Sequence variants of a minibinder against methyltransferase type 12

The target was methyltransferase type 12 from the Terrabacteria group: MQHQDHVQLIHQGISAPGGTWADLGSGGGAFTLALANLLGSGAHIYSVDQDKRALQEQARAMRARFPAVAVEYIVADFTRLLNLPPLDGILLANSLHFVRHKGAVLDQLRSYLRPGGSLLLIEYNADHGNPWVPYPLSYPTWEKLAQQHGFGSTRLLATVPSRFLREMYAALSIMF

The starting design was a 67-residue minibinder: GRPRMEPGEFIALLERVADESERQYGTELADIVQQFRRLSRQYAADPGSDRLYETLLAAVDYYKANR

Predicted complex (target, then binder):
Amino acid sequence: MQHQDHVQLIHQGISAPGGTWADLGSGGGAFTLALANLLGSGAHIYSVDQDKRALQEQARAMRARFPAVAVEYIVADFTRLLNLPPLDGILLANSLHFVRHKGAVLDQLRSYLRPGGSLLLIEYNADHGNPWVPYPLSYPTWEKLAQQHGFGSTRLLATVPSRFLREMYAALSIMF
Amino acid sequence: GRPRMEPGEFIALLERVADESERQYGTELADIVQQFRRLSRQYAADPGSDRLYETLLAAVDYYKANR
């Protein structure tokens, strides 16, 4: 996918520019760049990944393309407690499928969000994984799990074909 | 089971699989290959980890079976 494909996948989940967001498991920043494009120069992004090299690569790309967007890079495991300010939104782009026991992570994510905060998920639309994508969850499974953990009004934003595993989807849920 | 590969040998294999996967899938699956490279670096930093070794070996075997 190109940058515009990442933007198109998530754009319906971003209703307003600006705000404070976290990108959890951000990697090399393909969706971090899309998030920065959509939120604009008034935004503050907390980009979290365990891979310091990936974050260094992301930081170079972000400075080149969106130098006016404030980004803090955090080398950390997002499944553990993070020190984050109150957030308007959280992005989980292709990072939740590495978490076997998702409920505890979702409860933790609620603790970072302001009331009515957004949770934006990009994931493979499948309930059976493989060694490269071990714990995906289909959109219907996600909607049910999200509701059980305080994330409602879930809607399907987009799907895109995957050569690797059927298709990916983008979904928006609102903390309640 | 299969004998455990020596760390240097396994790291070289992981690099080859990452490079081949990137060529086969292109930029469409860059995130998947990037995660594999990230786990490979974690293994290189902690080659005694059974969890990392088994995870990466399963990914290698899956790649070989589906390429």

All structures, and the effect of every edit, were inferred from computational predictions rather than measured.

The first design carried V33W+R38K in helix 2 of the binder. V33 had only grazed target W132, while R38 had hydrogen-bonded to target Q50 and rested against target D51. The pair was predicted to destabilize the complex severely. No reliable binding arrangement emerged, so contacts could not show whether the bulky tryptophan or the shorter lysine was responsible.

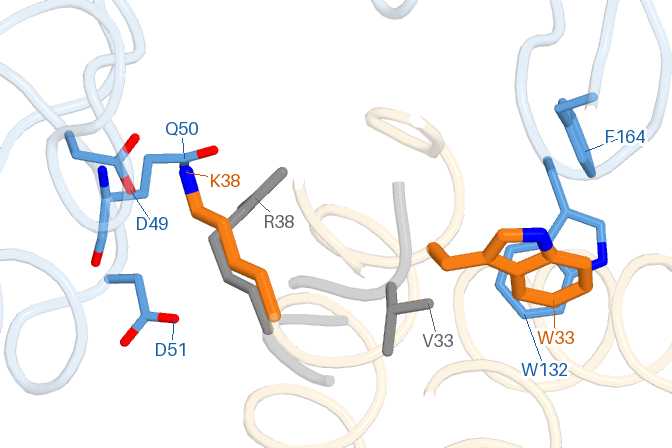
V33W+R38K laid onto the starting pose near target D49, Q50, D51, W132 and F164, with old side chains gray, new ones orange and target residues blue. The close-ups each come from a single predicted structure, whose polar contacts are dashed; some don't hold up in repeat predictions, and the text doesn't count them.

V33W+F36S combined the same tryptophan with an edit at binder F36, whose ring had lain against target W132. Predicted affinity fell steeply from that of the starting design, and the binder could not be placed with confidence. Crowding at position 33 could explain both losses, although V33W was never tested alone.

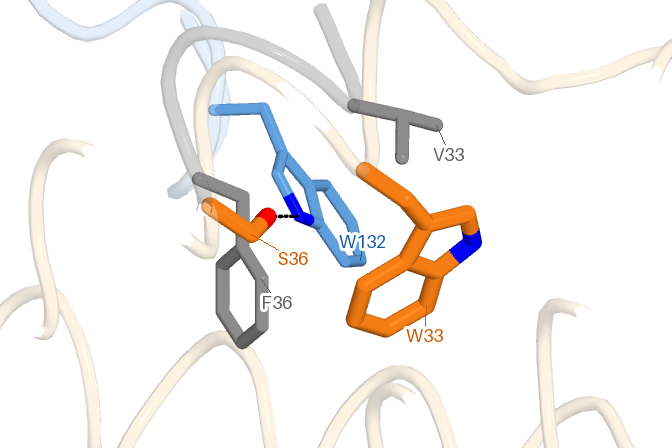
V33W+F36S beside target W132.

D31Y+R41Y replaced two charged residues of helix 2. D31 had hydrogen-bonded to target N94, and R41 had formed a salt bridge with target D51 while lying against the like-charged target R53. Predicted affinity was essentially unchanged, and the starting design was kept. Y31 rested on target N94 and Y41 hydrogen-bonded to target R53, so the new interactions may have roughly repaid those given up.

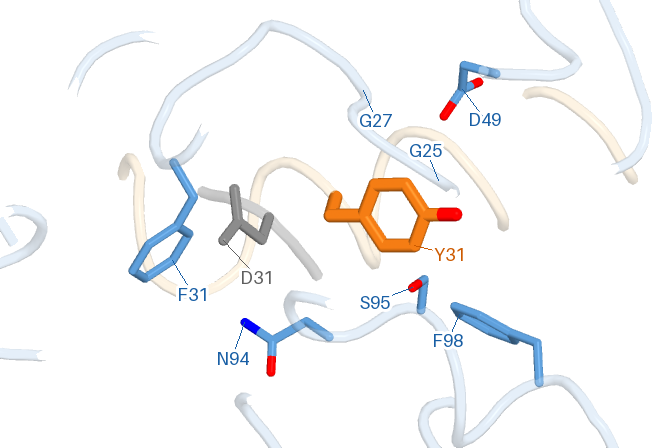
D31Y among target G25, G27, D49, N94, S95 and F98.

The next design was E28T+I32K. Binder E28 had touched target R163, and binder I32 had sat among target Y124, W132, V133 and F164. A large predicted loss followed, with no dependable model of the complex. Burying a lysine charge in this largely hydrophobic patch would probably be costly, but E28T may also have contributed.

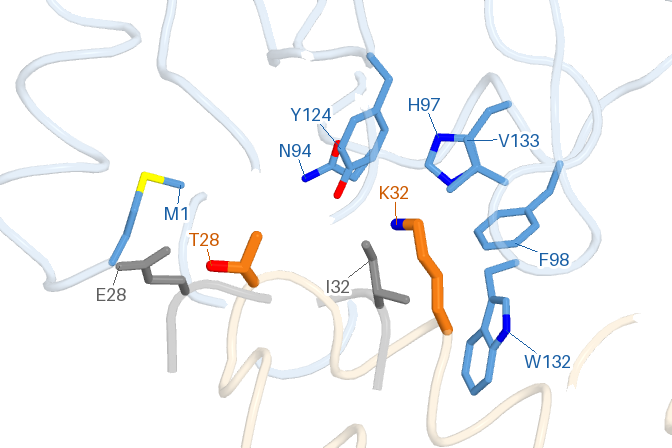
E28T+I32K with target M1, N94, H97, F98, Y124, W132 and V133.

In helix 3, Y62M removed a ring that had contacted target N130, P131, W132 and F164. This edit alone was predicted to destabilize the complex greatly. The binder's position became uncertain, suggesting that a flexible methionine could not replace the broad, flat surface that tyrosine offered to these two target loops.

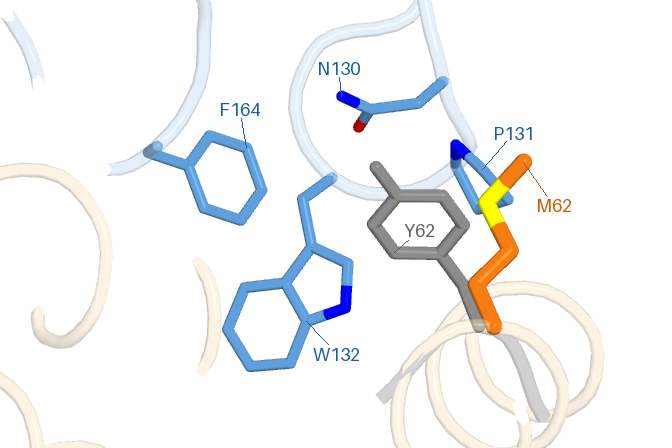
Y62M laid onto the starting pose beside target N130, P131, W132 and F164.

E28T+F36L shortened the binder glutamate next to target R163 and exchanged the phenylalanine on target W132 for leucine. Predicted affinity decreased sharply, and no trustworthy pose remained. Both designs lacking F36 had fared poorly, consistent with a preference for an aromatic ring there, though each carried a second edit.

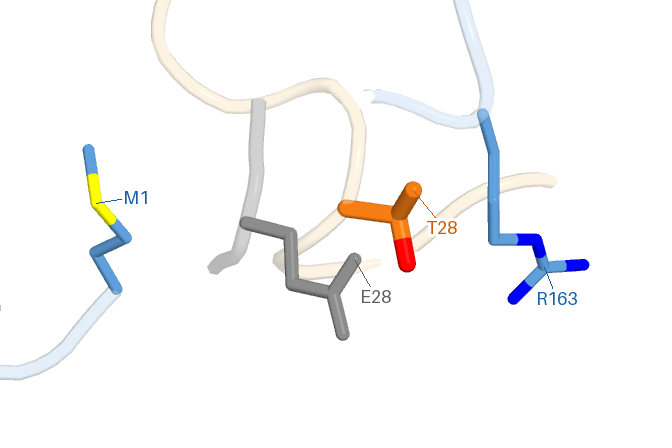
E28T near target M1 and R163.

E28Y changed only the binder glutamate that lay against target R163. The result was a large predicted loss relative to the starting design. There were no reliable contacts to interpret, but together with the threonine variants it suggested that glutamate's charge or shape suited this site.

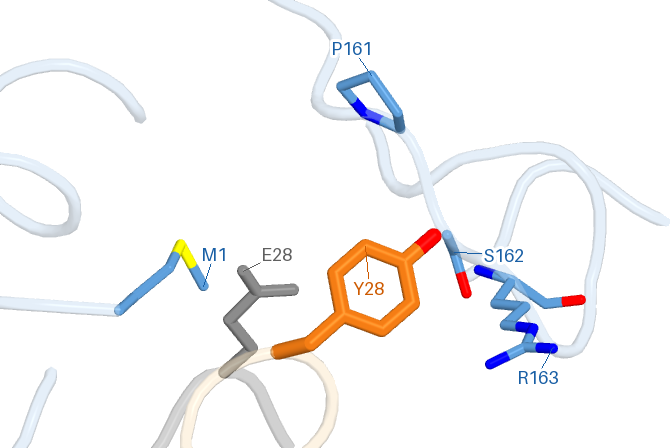
E28Y beside target M1, P161, S162 and R163.

D31N converted the binder aspartate that hydrogen-bonded to target N94 into its neutral amide. Predicted affinity increased greatly, making this the best design so far. N31 hydrogen-bonded to the backbone of target G25 and A93. Binder I32 gained target H97 while leaving target F164, and binder R38 settled against target Q50. Unlike aspartate, asparagine can donate hydrogen bonds to backbone carbonyls and has no charge to bury, and either property could have helped.

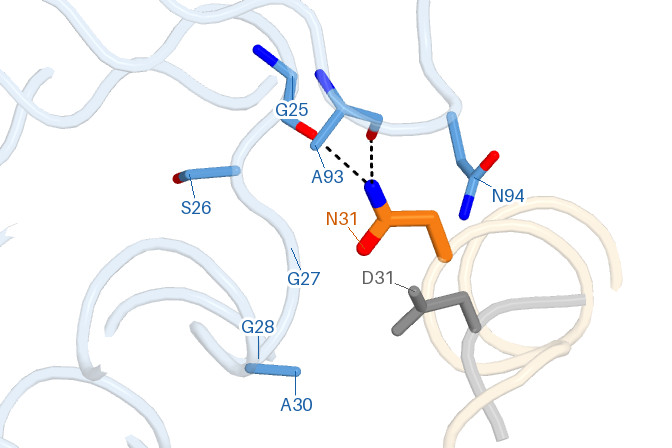
D31N among target G25, S26, G27, G28, A93 and N94.

With N31 carried forward, R4E+Q34R altered a binder loop residue that had no stable target contact and a glutamine that touched target G27 and hydrogen-bonded to the backbone of target G28. The pair was predicted to destabilize the complex. R34 lay against target G27, D51 and A54 without that backbone bond, and binder N31 lost its bond to target G25. The longer side chain probably disturbed the fit along this glycine-rich loop, although R4E could not be ruled out.

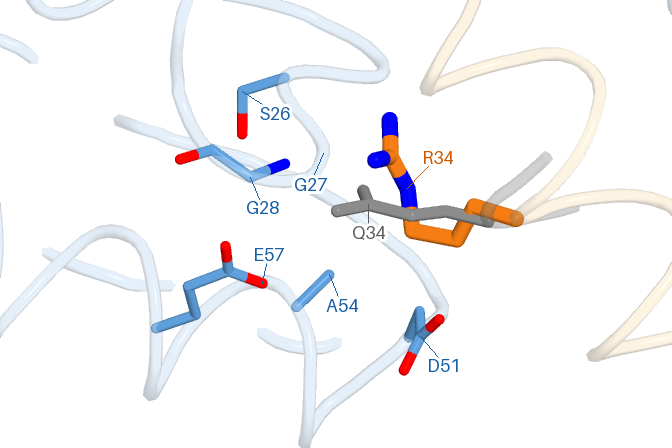
Q34R with target S26, G27, G28, D51, A54 and E57.

V33G+Q35V changed neighbouring residues of helix 2, which had brushed target W132 and leaned on target F98, respectively. Predicted affinity dropped far below that of the best design so far, and the binder had no well-defined placement. Glycine and β-branched valine both favor helices less than glutamine does, so the pair may have weakened the helix itself.

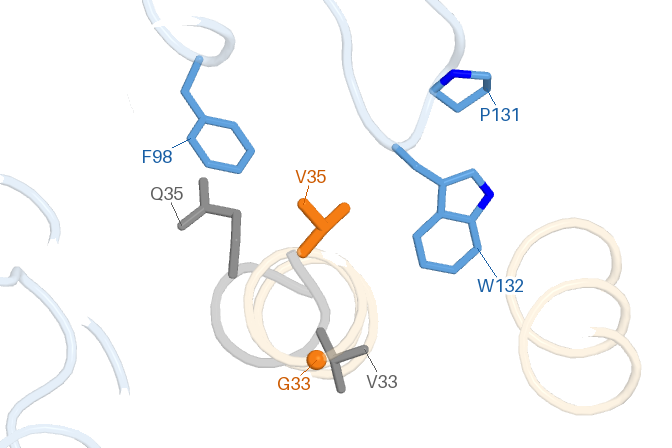
V33G+Q35V near target F98, P131 and W132.

Q35R alone lengthened the binder side chain resting on target F98. It made no appreciable difference to predicted affinity and was not kept at this stage. R35 maintained the contact, while binder Q34 gained a hydrogen bond to target D49 and contacts with target D51 and A54. The methylene groups of arginine and glutamine presumably served the aromatic ring about equally well.

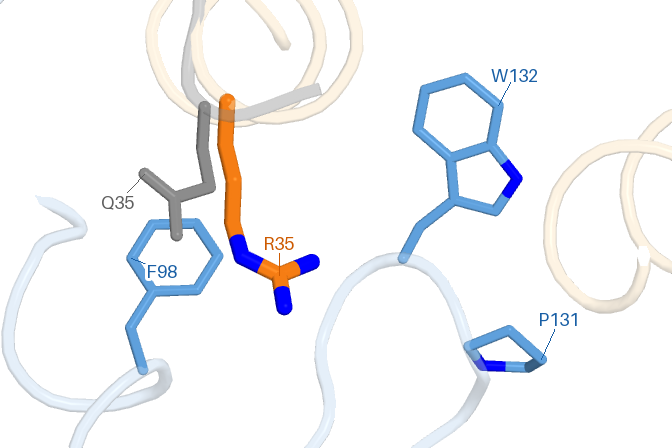
Q35R beside target F98, P131 and W132.

In Q24K+N31L, the helix 1 glutamine being replaced had bonded through its backbone to target R163, and the asparagine had bonded to target G25 and A93. The complex was predicted to be about as stable as before, and neither edit was retained. K24 preserved the backbone bond, and L31 nestled against target G25, N94, S95 and F98. Binder T27 gained contacts with target H6 and A30, whereas binder Q34 and R38 lost some of theirs. Leucine's apparent tolerance suggested that removing the charge at position 31 mattered more than the amide's bonds. The earlier tyrosine may have been too large to benefit, or been offset by R41Y.

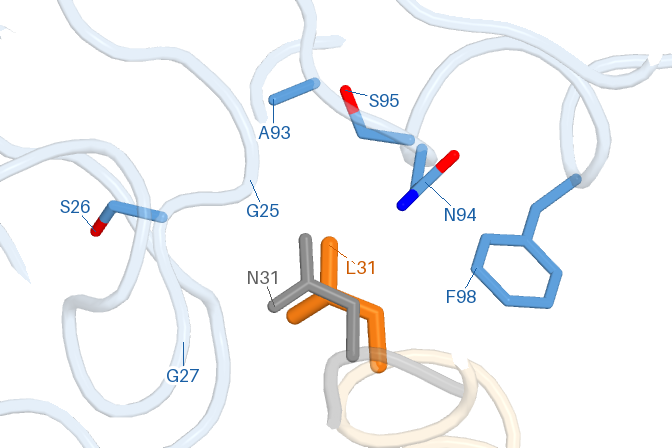
N31L among target G25, A93, N94, S95 and F98.

A59L enlarged a helix 3 alanine that touched target W132 and hydrogen-bonded to it through the binder backbone. The predicted loss was large. L59 kept both interactions and reached target P131, and binder N31 gained a bond to target N94, but binder A58 and Y62 lost their contacts with target P131 and F164, respectively. Leucine likely acted as a wedge where alanine had allowed a close approach.

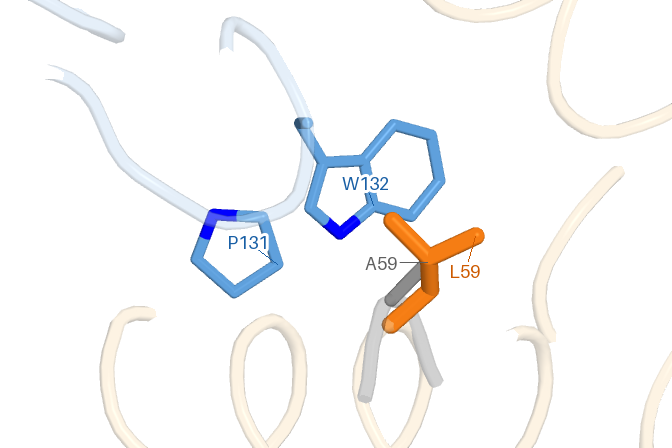
A59L against target P131 and W132.

I32V+R38E trimmed the isoleucine contacting target H97, Y124, W132 and V133 and reversed the charge of the arginine bonded to target Q50. Predicted affinity decreased. V32 retained only target W132 and V133, while E38 lost the hydrogen bond and lay near the negatively charged target D51. Repulsion was a plausible cause, though its effect could not be separated from that of the valine.

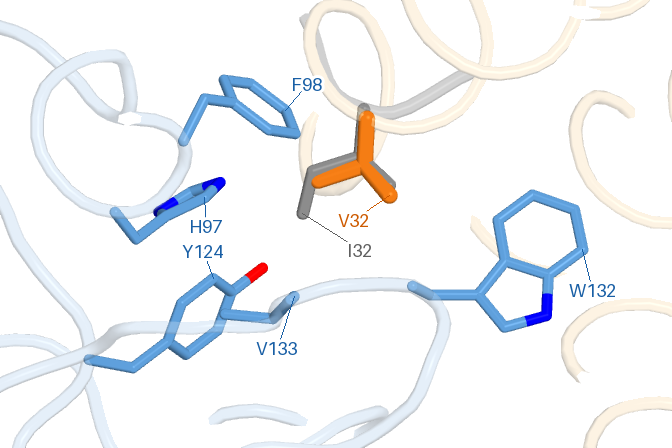
I32V with target H97, F98, Y124, W132 and V133.

S21V+Q35R joined an edit at a helix 1 serine, which had scarcely reached target W132, to the earlier replacement of the glutamine on target F98. The combination was predicted to stabilize the complex and became the best design so far. V21 made nonpolar contact with target W132, and R35 stayed on target F98. Binder E28 and Q34 gained hydrogen bonds to target Y124 and D49, respectively. Because Q35R alone had been neutral, the gain probably came from valine covering more of the tryptophan, perhaps in cooperation with R35.

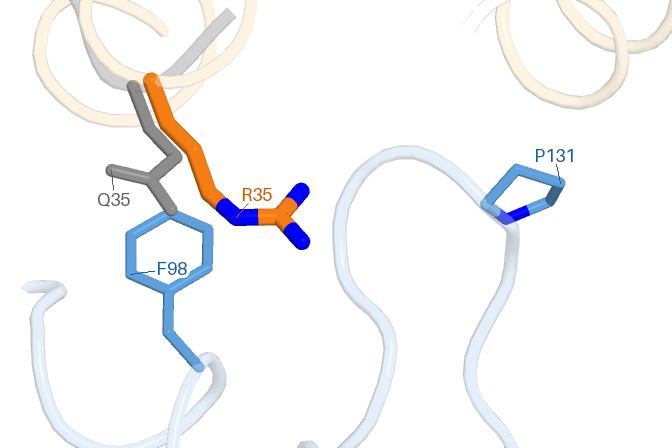
Q35R near target F98 and P131.

On this new background, V21W+R35W put tryptophans at the same two sites, where the binder had been touching target W132 and F98. Predicted affinity fell markedly. W21 reached target F164 as well as W132, and W35 remained on target F98, but binder I32 and Y63 lost contact with target F98 and W132, respectively. One or both large rings may have displaced their neighbours.

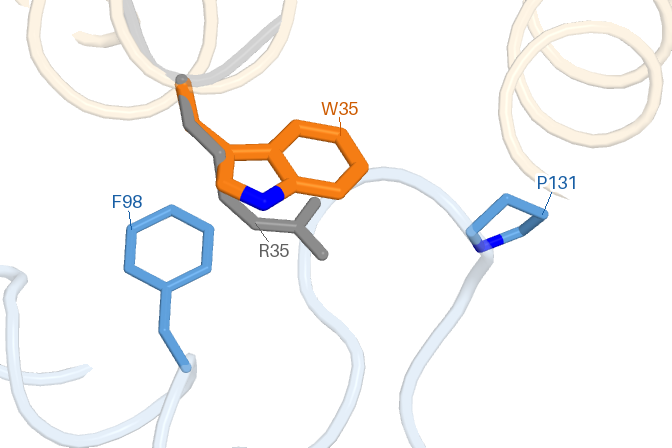
R35W beside target F98 and P131.

E15K+I32S reversed a helix 1 charge that had no persistent target contact and placed serine where isoleucine had met target H97, F98, Y124, W132 and V133. This gave a predicted gain, and both edits were carried forward. S32 touched target W132 and hydrogen-bonded to its backbone. Binder E28 gained a backbone bond to target N94, and binder L29 and N31 reached target Y124 and F98, respectively, although binder Y62 lost a bond to target N130. A small hydroxyl side chain may have let helix 2 settle closer while supplying a bond that valine could not. A longer-range effect of K15 remained possible.

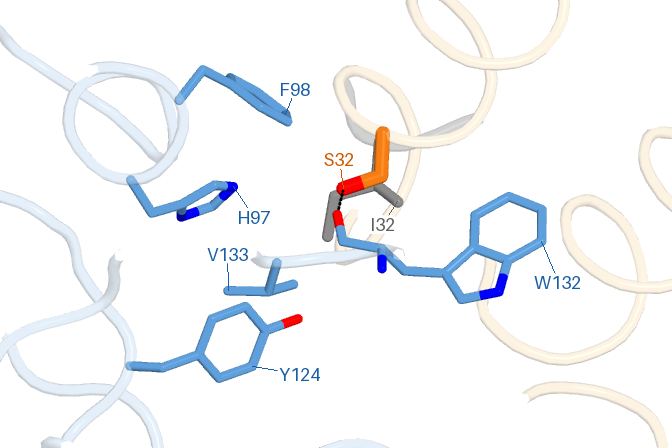
I32S among target H97, F98, Y124, W132 and V133.

T27M+L29W altered the start of helix 2. T27 had hydrogen-bonded to target H6 and the backbone of target M1 and touched target A30, while L29 had lain against target Y124 and F164. The edits were predicted to destabilize the complex. M27 kept only target A30, W29 contacted target W132 and F164, and binder E28 lost its bond to target N94 and now bonded to target Y124 through its own backbone. Loss of the threonine hydroxyl, a shift imposed by the larger ring, or both could account for the result.

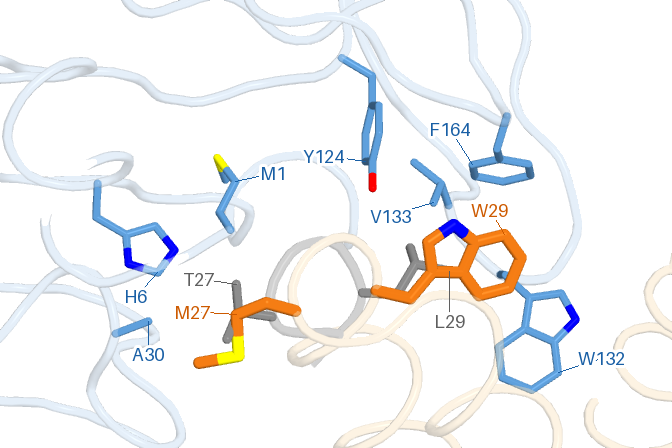
T27M+L29W with target M1, H6, A30, Y124, W132 and F164.

The best design overall carried E15K+S21V+D31N+I32S+Q35R and had a confidently modelled interface, with predicted affinity far above that of the start: GRPRMEPGEFIALLKRVADEVERQYGTELANSVQRFRRLSRQYAADPGSDRLYETLLAAVDYYKANR

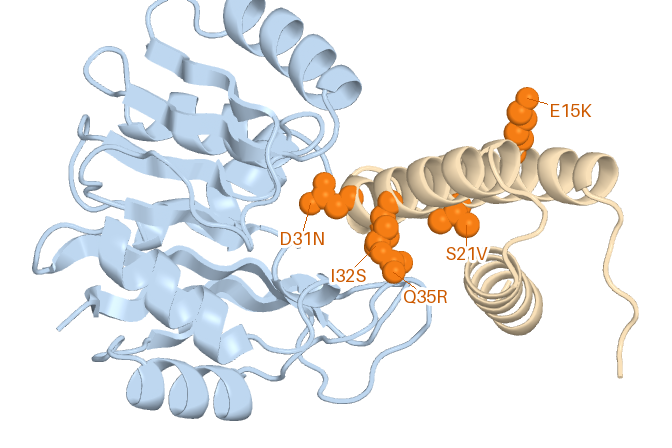
The whole final complex, with the target pale blue, the binder pale orange and side chains that differ from the start as orange spheres.

The predictions favored a binder that surrounded target W132 with the nonpolar and aromatic side chains of V17, V21, F36, A59, Y62 and Y63. Single edits supported a small residue at binder position 59 and an aromatic ring at 62, while a modest hydrophobic side chain appeared to suit 21. In helix 2, the clearest preferences were for glutamate at 28, which finally bonded to target Y124 and S162, and for a neutral, medium-sized residue at 31, where asparagine bonded to the backbone of target G25, A93 and N94. Glutamine or arginine at binder position 35 served against target F98. Paired edits pointed less firmly to threonine at 27, leucine at 29, serine at 32 and glutamine at 34.

The predictions disfavored aspartate at binder position 31 and added bulk at 59. With the doubt that attends paired edits, they also argued against lysine at 32, an acidic residue at 38 near target D51, glycine at 33, valine at 35, loss of the ring at 36, and tryptophan at 21, 29, 33 or 35. Side chains that fitted closely against the target's loops generally fared better than larger ones that gained contacts at their neighbours' expense.